A phenylalanine beside a tyrosine, in a loop near the N-terminus, marks the site on a sulfurtransferase from Halalkalibacter akibai where a 121-residue nanobody is modelled to bind. All structures and binding outcomes here are computed predictions, and none is an experimental measurement.

Target sequence: MPVNGINYFDLESDQLRKEVVLVDVRDYNGATKLPVEGVIHLPFAYIKRHFREIKSKEVVLVVSDPILLNLSVRFLRRKGFHVIGCYRPDHLVIQESEVKQVKA

Starting nanobody: QVQLVESGGRLVQTGGSLRLSCAASGDGFRILIMGWFRQAPGKEREFVAAIDFPSGRAYYADSVAGRFTISRDNAKNTVALQMNSLKPEDTAIYYCAALVVSTTGTLRSYWGQGTQVTVSS

A model of the two together, with the target as the first chain:
Amino acid sequence: MPVNGINYFDLESDQLRKEVVLVDVRDYNGATKLPVEGVIHLPFAYIKRHFREIKSKEVVLVVSDPILLNLSVRFLRRKGFHVIGCYRPDHLVIQESEVKQVKA
Amino acid sequence: QVQLVESGGRLVQTGGSLRLSCAASGDGFRILIMGWFRQAPGKEREFVAAIDFPSGRAYYADSVAGRFTISRDNAKNTVALQMNSLKPEDTAIYYCAALVVSTTGTLRSYWGQGTQVTVSS
Repeated sequence: MPVNGINYFDLESDQLRKEVVLVDVRDYNGATKLPVEGVIHLPFAYIKRHFREIKSKEVVLVVSDPILLNLSVRFLRRKGFHVIGCYRPDHLVIQESEVKQVKA
Repeated sequence: QVQLVESGGRLVQTGGSLRLSCAASGDGFRILIMGWFRQAPGKEREFVAAIDFPSGRAYYADSVAGRFTISRDNAKNTVALQMNSLKPEDTAIYYCAALVVSTTGTLRSYWGQGTQVTVSS
């Protein structure tokens, strides 16, 4: 992935010293299935009209797939954003649950 | 605002097992990722393991894969590291770290003070 700069296990504090905001660009279905609360939800379909609502030029994107990531990064970079990386929670629909966690 | 408190580090024999724990406390945050880094004297800090809190998906450094297991408890904002088949090269200070989202949508990272793990031959 040419635009994928960060993954989940990169917890280096130096990369997060700036005011970095998390922007969720997933469509409604993806965002509802695994919510990331407390962040700006700005689906890519609406990003042209609303990108100015992003309150920092330093961003990490919540994405569902590499195509969405690539499109979102290309758009935001053209608008002067520094996309530091991504967070990909949509892979989480796979069952972690947990026959052990289910009560009888 | 967020405080991470590690526990469980101690002296243990080669081949032994040890369980580390870390609890995040404070207000106004949601955990995205928690995990463990370690640093031996004279070495650079290195990644050990991390877990994504929403999904429960775990990630491991190659040097510990198959020997260490990370787990989380969403309700308690805790993470645990079960360390099996310990080797002298696992000797280090183990630091808990968390990547969180503040109430304003800002990413923040926090670090614990560290807990010493010593593996003797």

Numbering is sequential along each chain rather than by an antibody scheme, and every replacement is in the binder. Initially, binder F47 and A50 pack on target F9, and CDR1 and CDR2 reach target Y87. CDR3 makes backbone hydrogen bonds with target V20, L22 and G38. The starting design serves as the current lead until a variant surpasses it.

Trial 1 makes D52N in CDR2, and the predicted interface is likely worse than the current lead's. Binder D52 hydrogen-bonds to and packs on target Y87, whereas the variant cannot be placed reliably. Asparagine is similar in size but neutral, which suggests that the carboxylate matters.

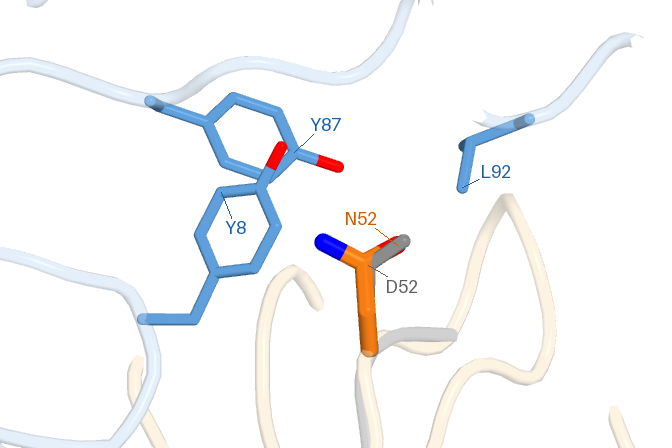
D52N near target Y8, Y87 and L92, with the old side chain gray, the new one orange and target residues blue. Here and below, any dashes link polar atoms that lie close in one sampled model; the description keeps to bonds found in a majority of the models.

Trial 2 makes T106I in CDR3, and the variant is the better predicted binder. Both side chains pack on target E19, but isoleucine may suit its aliphatic stem better. The pose shifts, bringing binder I33, D52 and S55 against target Y87, P89 and D90, respectively. T106I is carried forward.

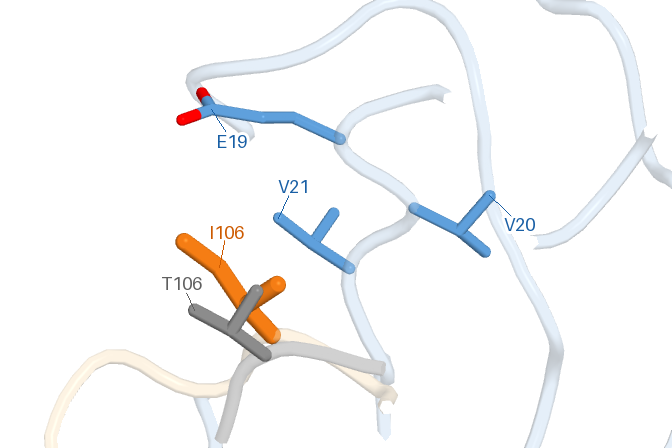
T106I beside target E19, V20 and V21.

Trial 3 combines G35E in CDR1 with A98K/L107R in CDR3, and modelled binding is severely impaired. Binder G35 and A98 graze target F9, while L107 packs on target L22 and V60. No dependable pose remains. Each replacement puts a charge near nonpolar side chains, so any could be responsible.

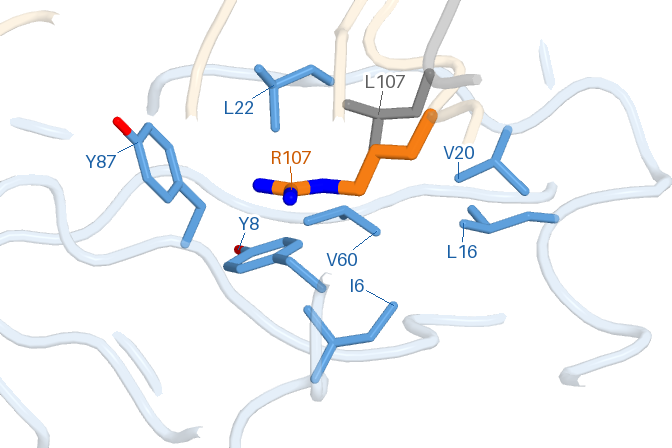
L107R among target L16, V20, L22 and V60.

Trial 4 makes L99N in CDR3, and predicted binding is greatly weakened. The leucine packs on target Y8, and the variant has no well-defined placement. A small polar amide is probably a poor substitute against this aromatic ring.

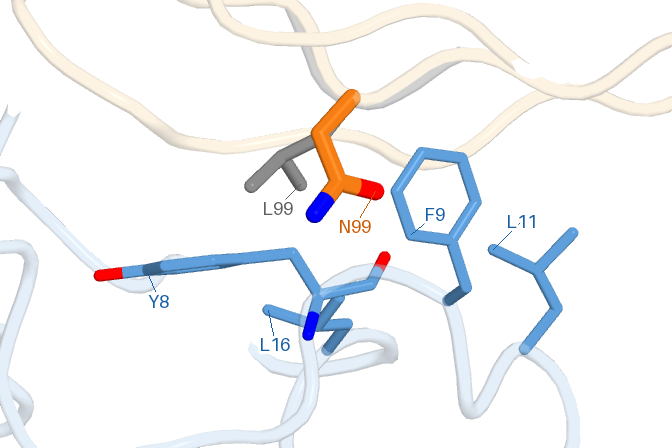
L99N near target Y8, F9, L11 and L16.

Trial 5 makes P54I/R57S in CDR2, and the predicted interface is likely better than the current lead's. Proline only brushes the target, whereas isoleucine packs on its nonpolar L34, V36 and P89. Serine largely gives up arginine's packing on target D90 and Q101, and binder Y59 gains a hydrogen bond to Q101. The two contributions cannot be separated, and both replacements join T106I in the lead.

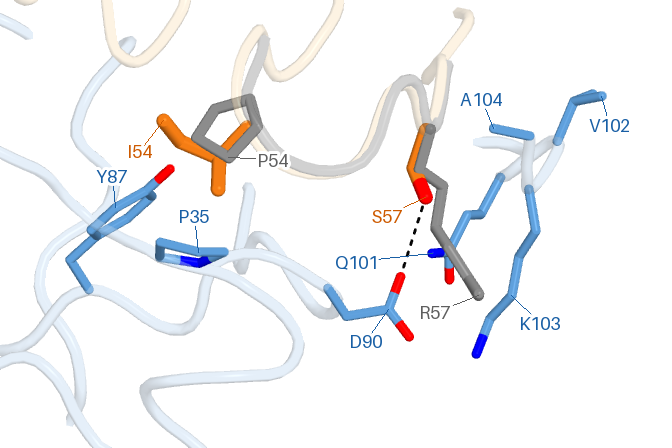
P54I/R57S with target P35, Y87, D90 and Q101.

Trial 6 pairs R30Q in CDR1 with D52N, and the current lead is by far the better predicted binder. Glutamine trades packing on target E37 for a hydrogen bond to its backbone. Asparagine keeps the bond to target Y87, but the pose moves and binder I33 leaves target Y8 and L92. The result agrees with trial 1 without isolating D52N.

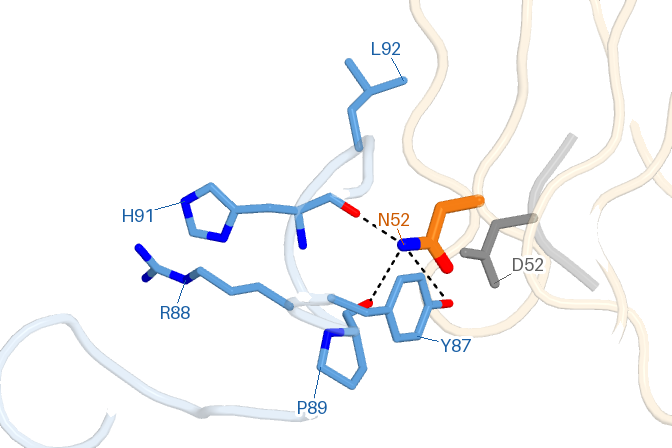
D52N near target Y87, P89 and H91.

Trial 7 pairs R30Q with S109T in CDR3, and modelled binding is impaired. Glutamine again bonds to the backbone of target E37, and threonine packs on target L11, where serine only skimmed L16. These gains may be outweighed by a shift that separates binder I33 and F37 from target Y8 and F9.

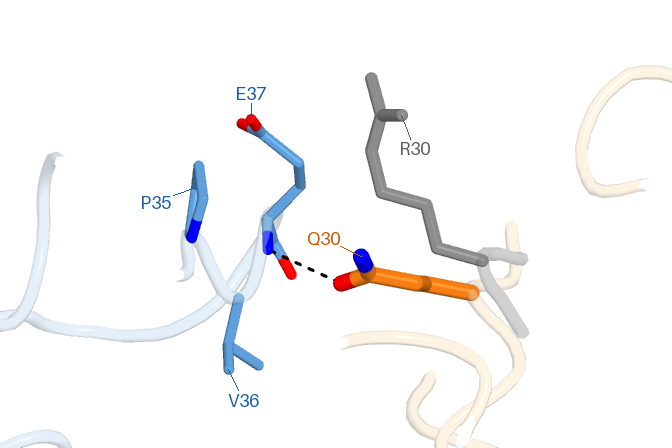
R30Q beside target P35, V36 and E37.

Trial 8 combines L32F in CDR1 with S55H/A58W in CDR2, and predicted binding is much weaker. In the lead, L32 packs on target Y87, while S55 and A58 hydrogen-bond to the backbone of target P89 and V102. The variant finds no reliable pose, possibly because the larger rings crowd these close contacts.

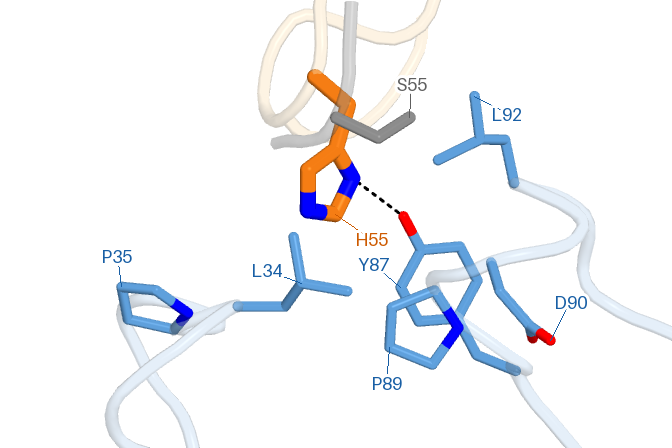
S55H near target L34, P89 and D90.

Trial 9 combines S55T/G56F in CDR2 with L99V, and the predicted interface is likely far worse. Threonine loses serine's bond to the backbone of target P89, and phenylalanine finds no lasting partner. The shorter valine packs on target F9 instead of Y8. The pose also moves, and no single replacement can be blamed.

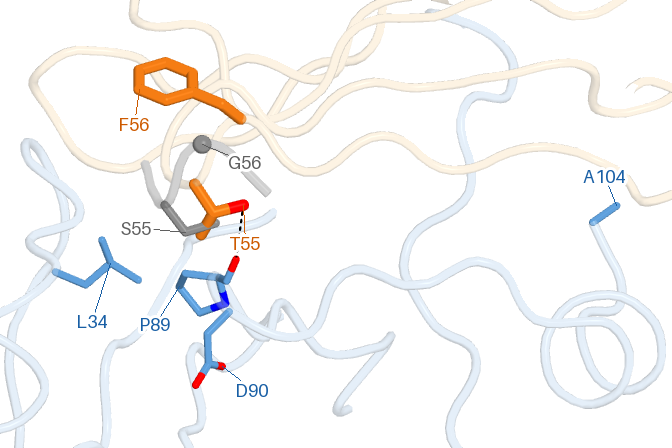
S55T/G56F with target L34, P89, D90 and A104.

Trial 10 makes D52N/S57R/I106T, and the current lead is much the stronger predicted binder. Asparagine still bonds to target Y87, arginine packs on target H91, and threonine retains only a faint contact with target E19. As the pose shifts, binder I33 and F47 leave target L92 and I94. All three replacements run against earlier preferences.

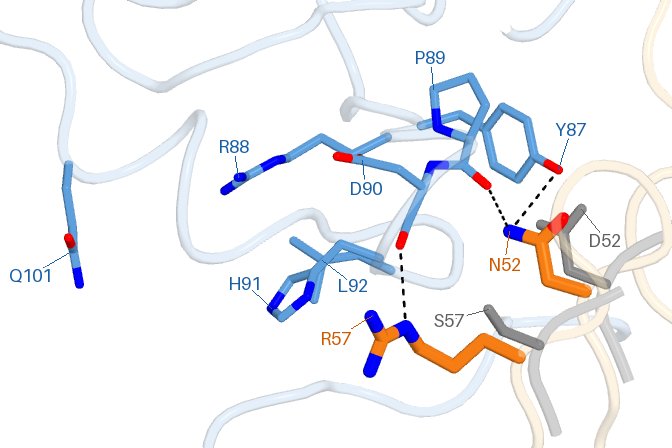
D52N/S57R near target Y87, P89, D90 and H91.

Trial 11 makes T103D/R108A/S109G in CDR3, and modelled binding is sharply impaired. The original residues touch target G38, K18, E19 and L16 only lightly, so their contacts do not explain why the variant lacks a credible pose. A change in loop conformation is one possibility.

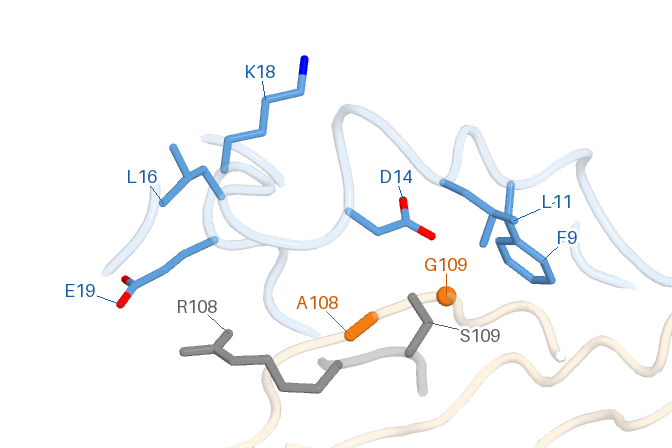
R108A/S109G near target L16, K18 and E19.

Trial 12 makes R30Q/S55G/S109T, and predicted binding improves. Glutamine both packs on target E37 and bonds to its backbone, while threonine bonds to the backbone of target Y8 and packs on F9 and L11. Glycine gives up most of serine's contacts, and binder D52 now bonds to the backbone of target D90 despite their like charges.

Only S55G distinguishes this variant from that of trial 7, so glycine makes the difference in this background, perhaps by letting CDR2 settle around target D90. All three replacements are carried forward.

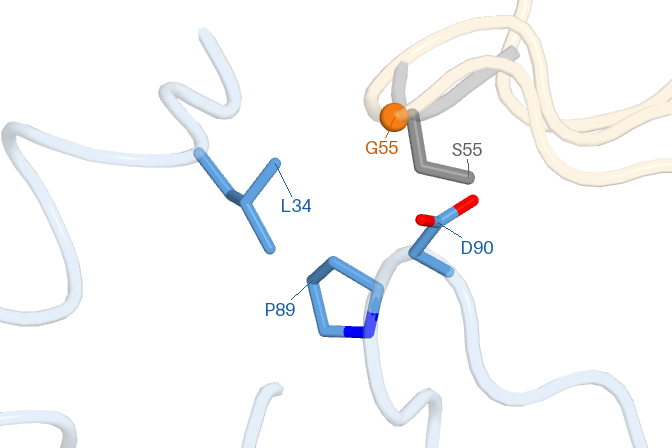
S55G beside target L34, P89 and D90.

Trial 13 makes L32M/Y59N/L99M, one replacement in each CDR, and the predicted interface is likely far worse than the current lead's. The leucines pack on target Y87 and Y8. Binder Y59 packs on target L92 and Q101 and hydrogen-bonds to Q101 and the backbone of D90 and L92. The variant cannot be docked reliably. Asparagine is probably too short for this role, although the methionines may contribute.

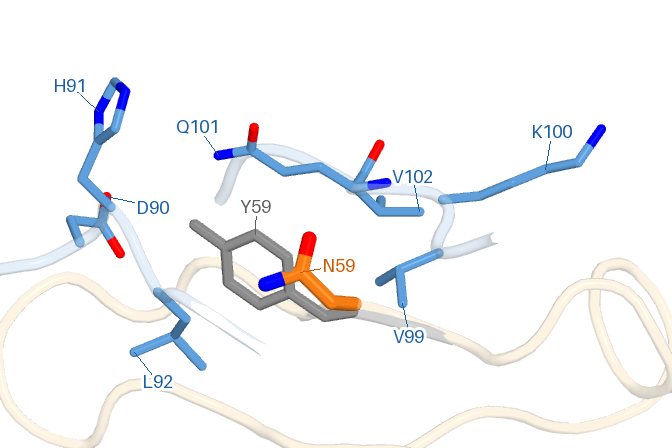
Y59N among target D90, L92 and Q101.

Trial 14 combines Q30N in CDR1 with D52F in CDR2, and the current lead is the better predicted binder by a wide margin. No convincing pose emerges. Asparagine may fall short of target E37, and phenylalanine cannot reproduce aspartate's side-chain hydrogen bonding near target Y87 and D90.

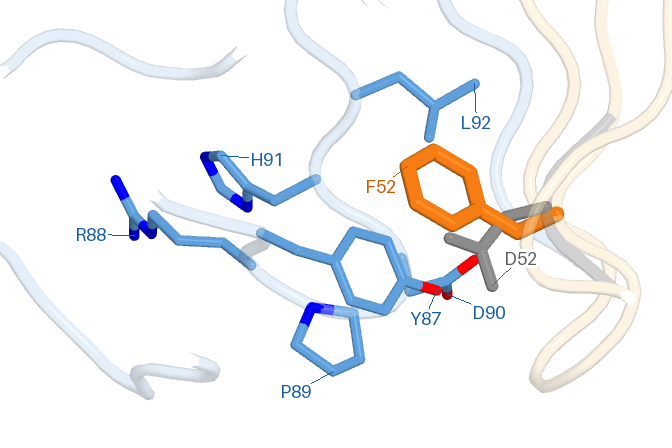
D52F near target Y87, P89 and D90.

Trial 15 combines Y59H in CDR2 with G105L in CDR3, and modelled binding is heavily impaired. Histidine packs on target L92 and I94 but makes none of tyrosine's hydrogen bonds. Leucine packs on target G38 but loses glycine's backbone bonds to L22 and G38. Either loss could underlie the shift that takes binder I33 and F37 off target F9.

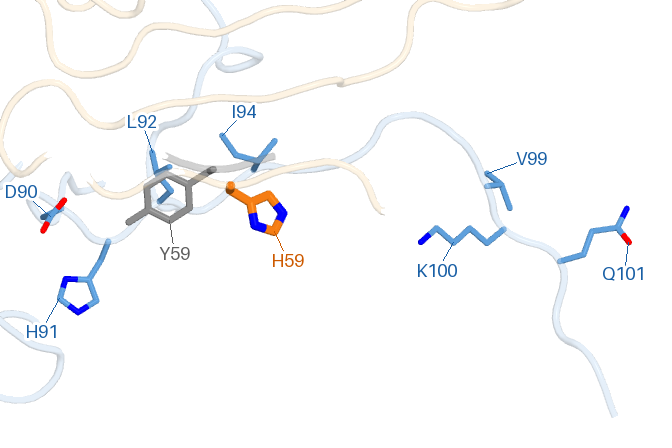
Y59H near target D90, L92, I94 and Q101.

Trial 16 makes S57R/A58T/I106T, and predicted binding is weakened. In the lead, S57 bonds to target D90 through both backbone and side chain, and arginine retains only the backbone bond. T58 loses alanine's backbone pairing with target V102, while T106 still packs on target E19. The pose shifts, and the lost CDR2 bonds are a plausible cause.

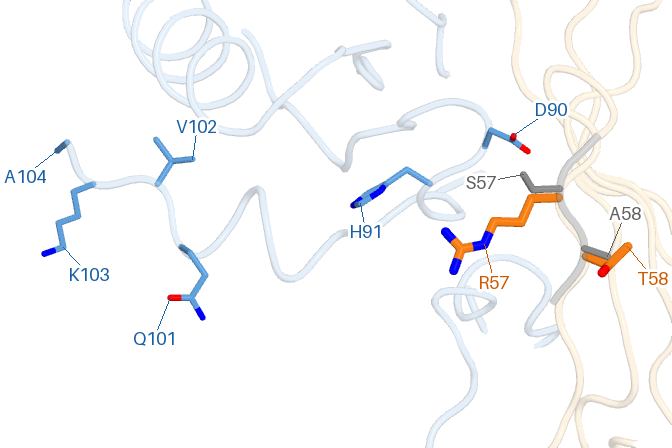
S57R/A58T with target D90, Q101 and V102.

The best design overall is that of trial 12, carrying R30Q/P54I/S55G/R57S/T106I/S109T. It is predicted to bind far better than the starting nanobody, with a confidently modelled interface.

Final sequence: QVQLVESGGRLVQTGGSLRLSCAASGDGFQILIMGWFRQAPGKEREFVAAIDFIGGSAYYADSVAGRFTISRDNAKNTVALQMNSLKPEDTAIYYCAALVVSTTGILRTYWGQGTQVTVSS

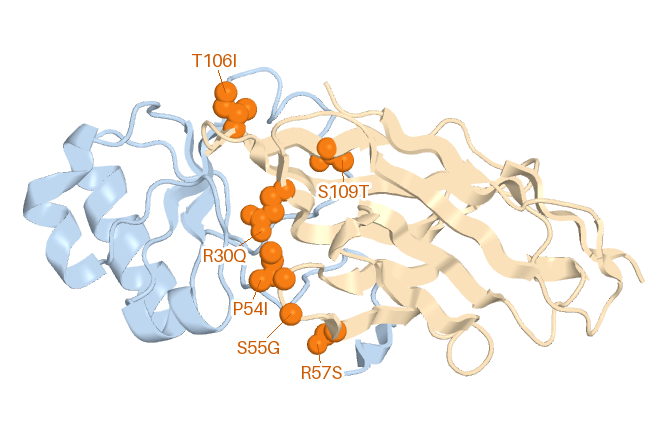
The whole final complex, with the target pale blue, the binder pale orange and side chains that differ from the start as orange spheres.

The predictions favor nonpolar cover for the target's Y8, F9 and Y87, supplied by binder L32, I33, F37 and L99. They also favor isoleucine at binder 106 against target E19 and at 54 against L34, V36 and P89, although only the former is tested alone. Binder G105 and L107 pair with the target backbone at V20, L22 and G38, and A58, Y60 and D62 do so at V102, K100 and E98.

Around target Y87 and D90, the preferred arrangement is compact and rich in hydrogen bonds, with aspartate at binder 52, glycine at 55 and 56, serine at 57 and tyrosine at 59. Q30 and T109 add bonds to the target backbone, but the pair is favored only alongside G55.

The clearest replacements to avoid are D52N and L99N, each unfavorable alone. Combinations that put charges near target F9 and L22, add bulk at binder 55 to 58, or replace Y59 or G105 are also predicted to bind less well.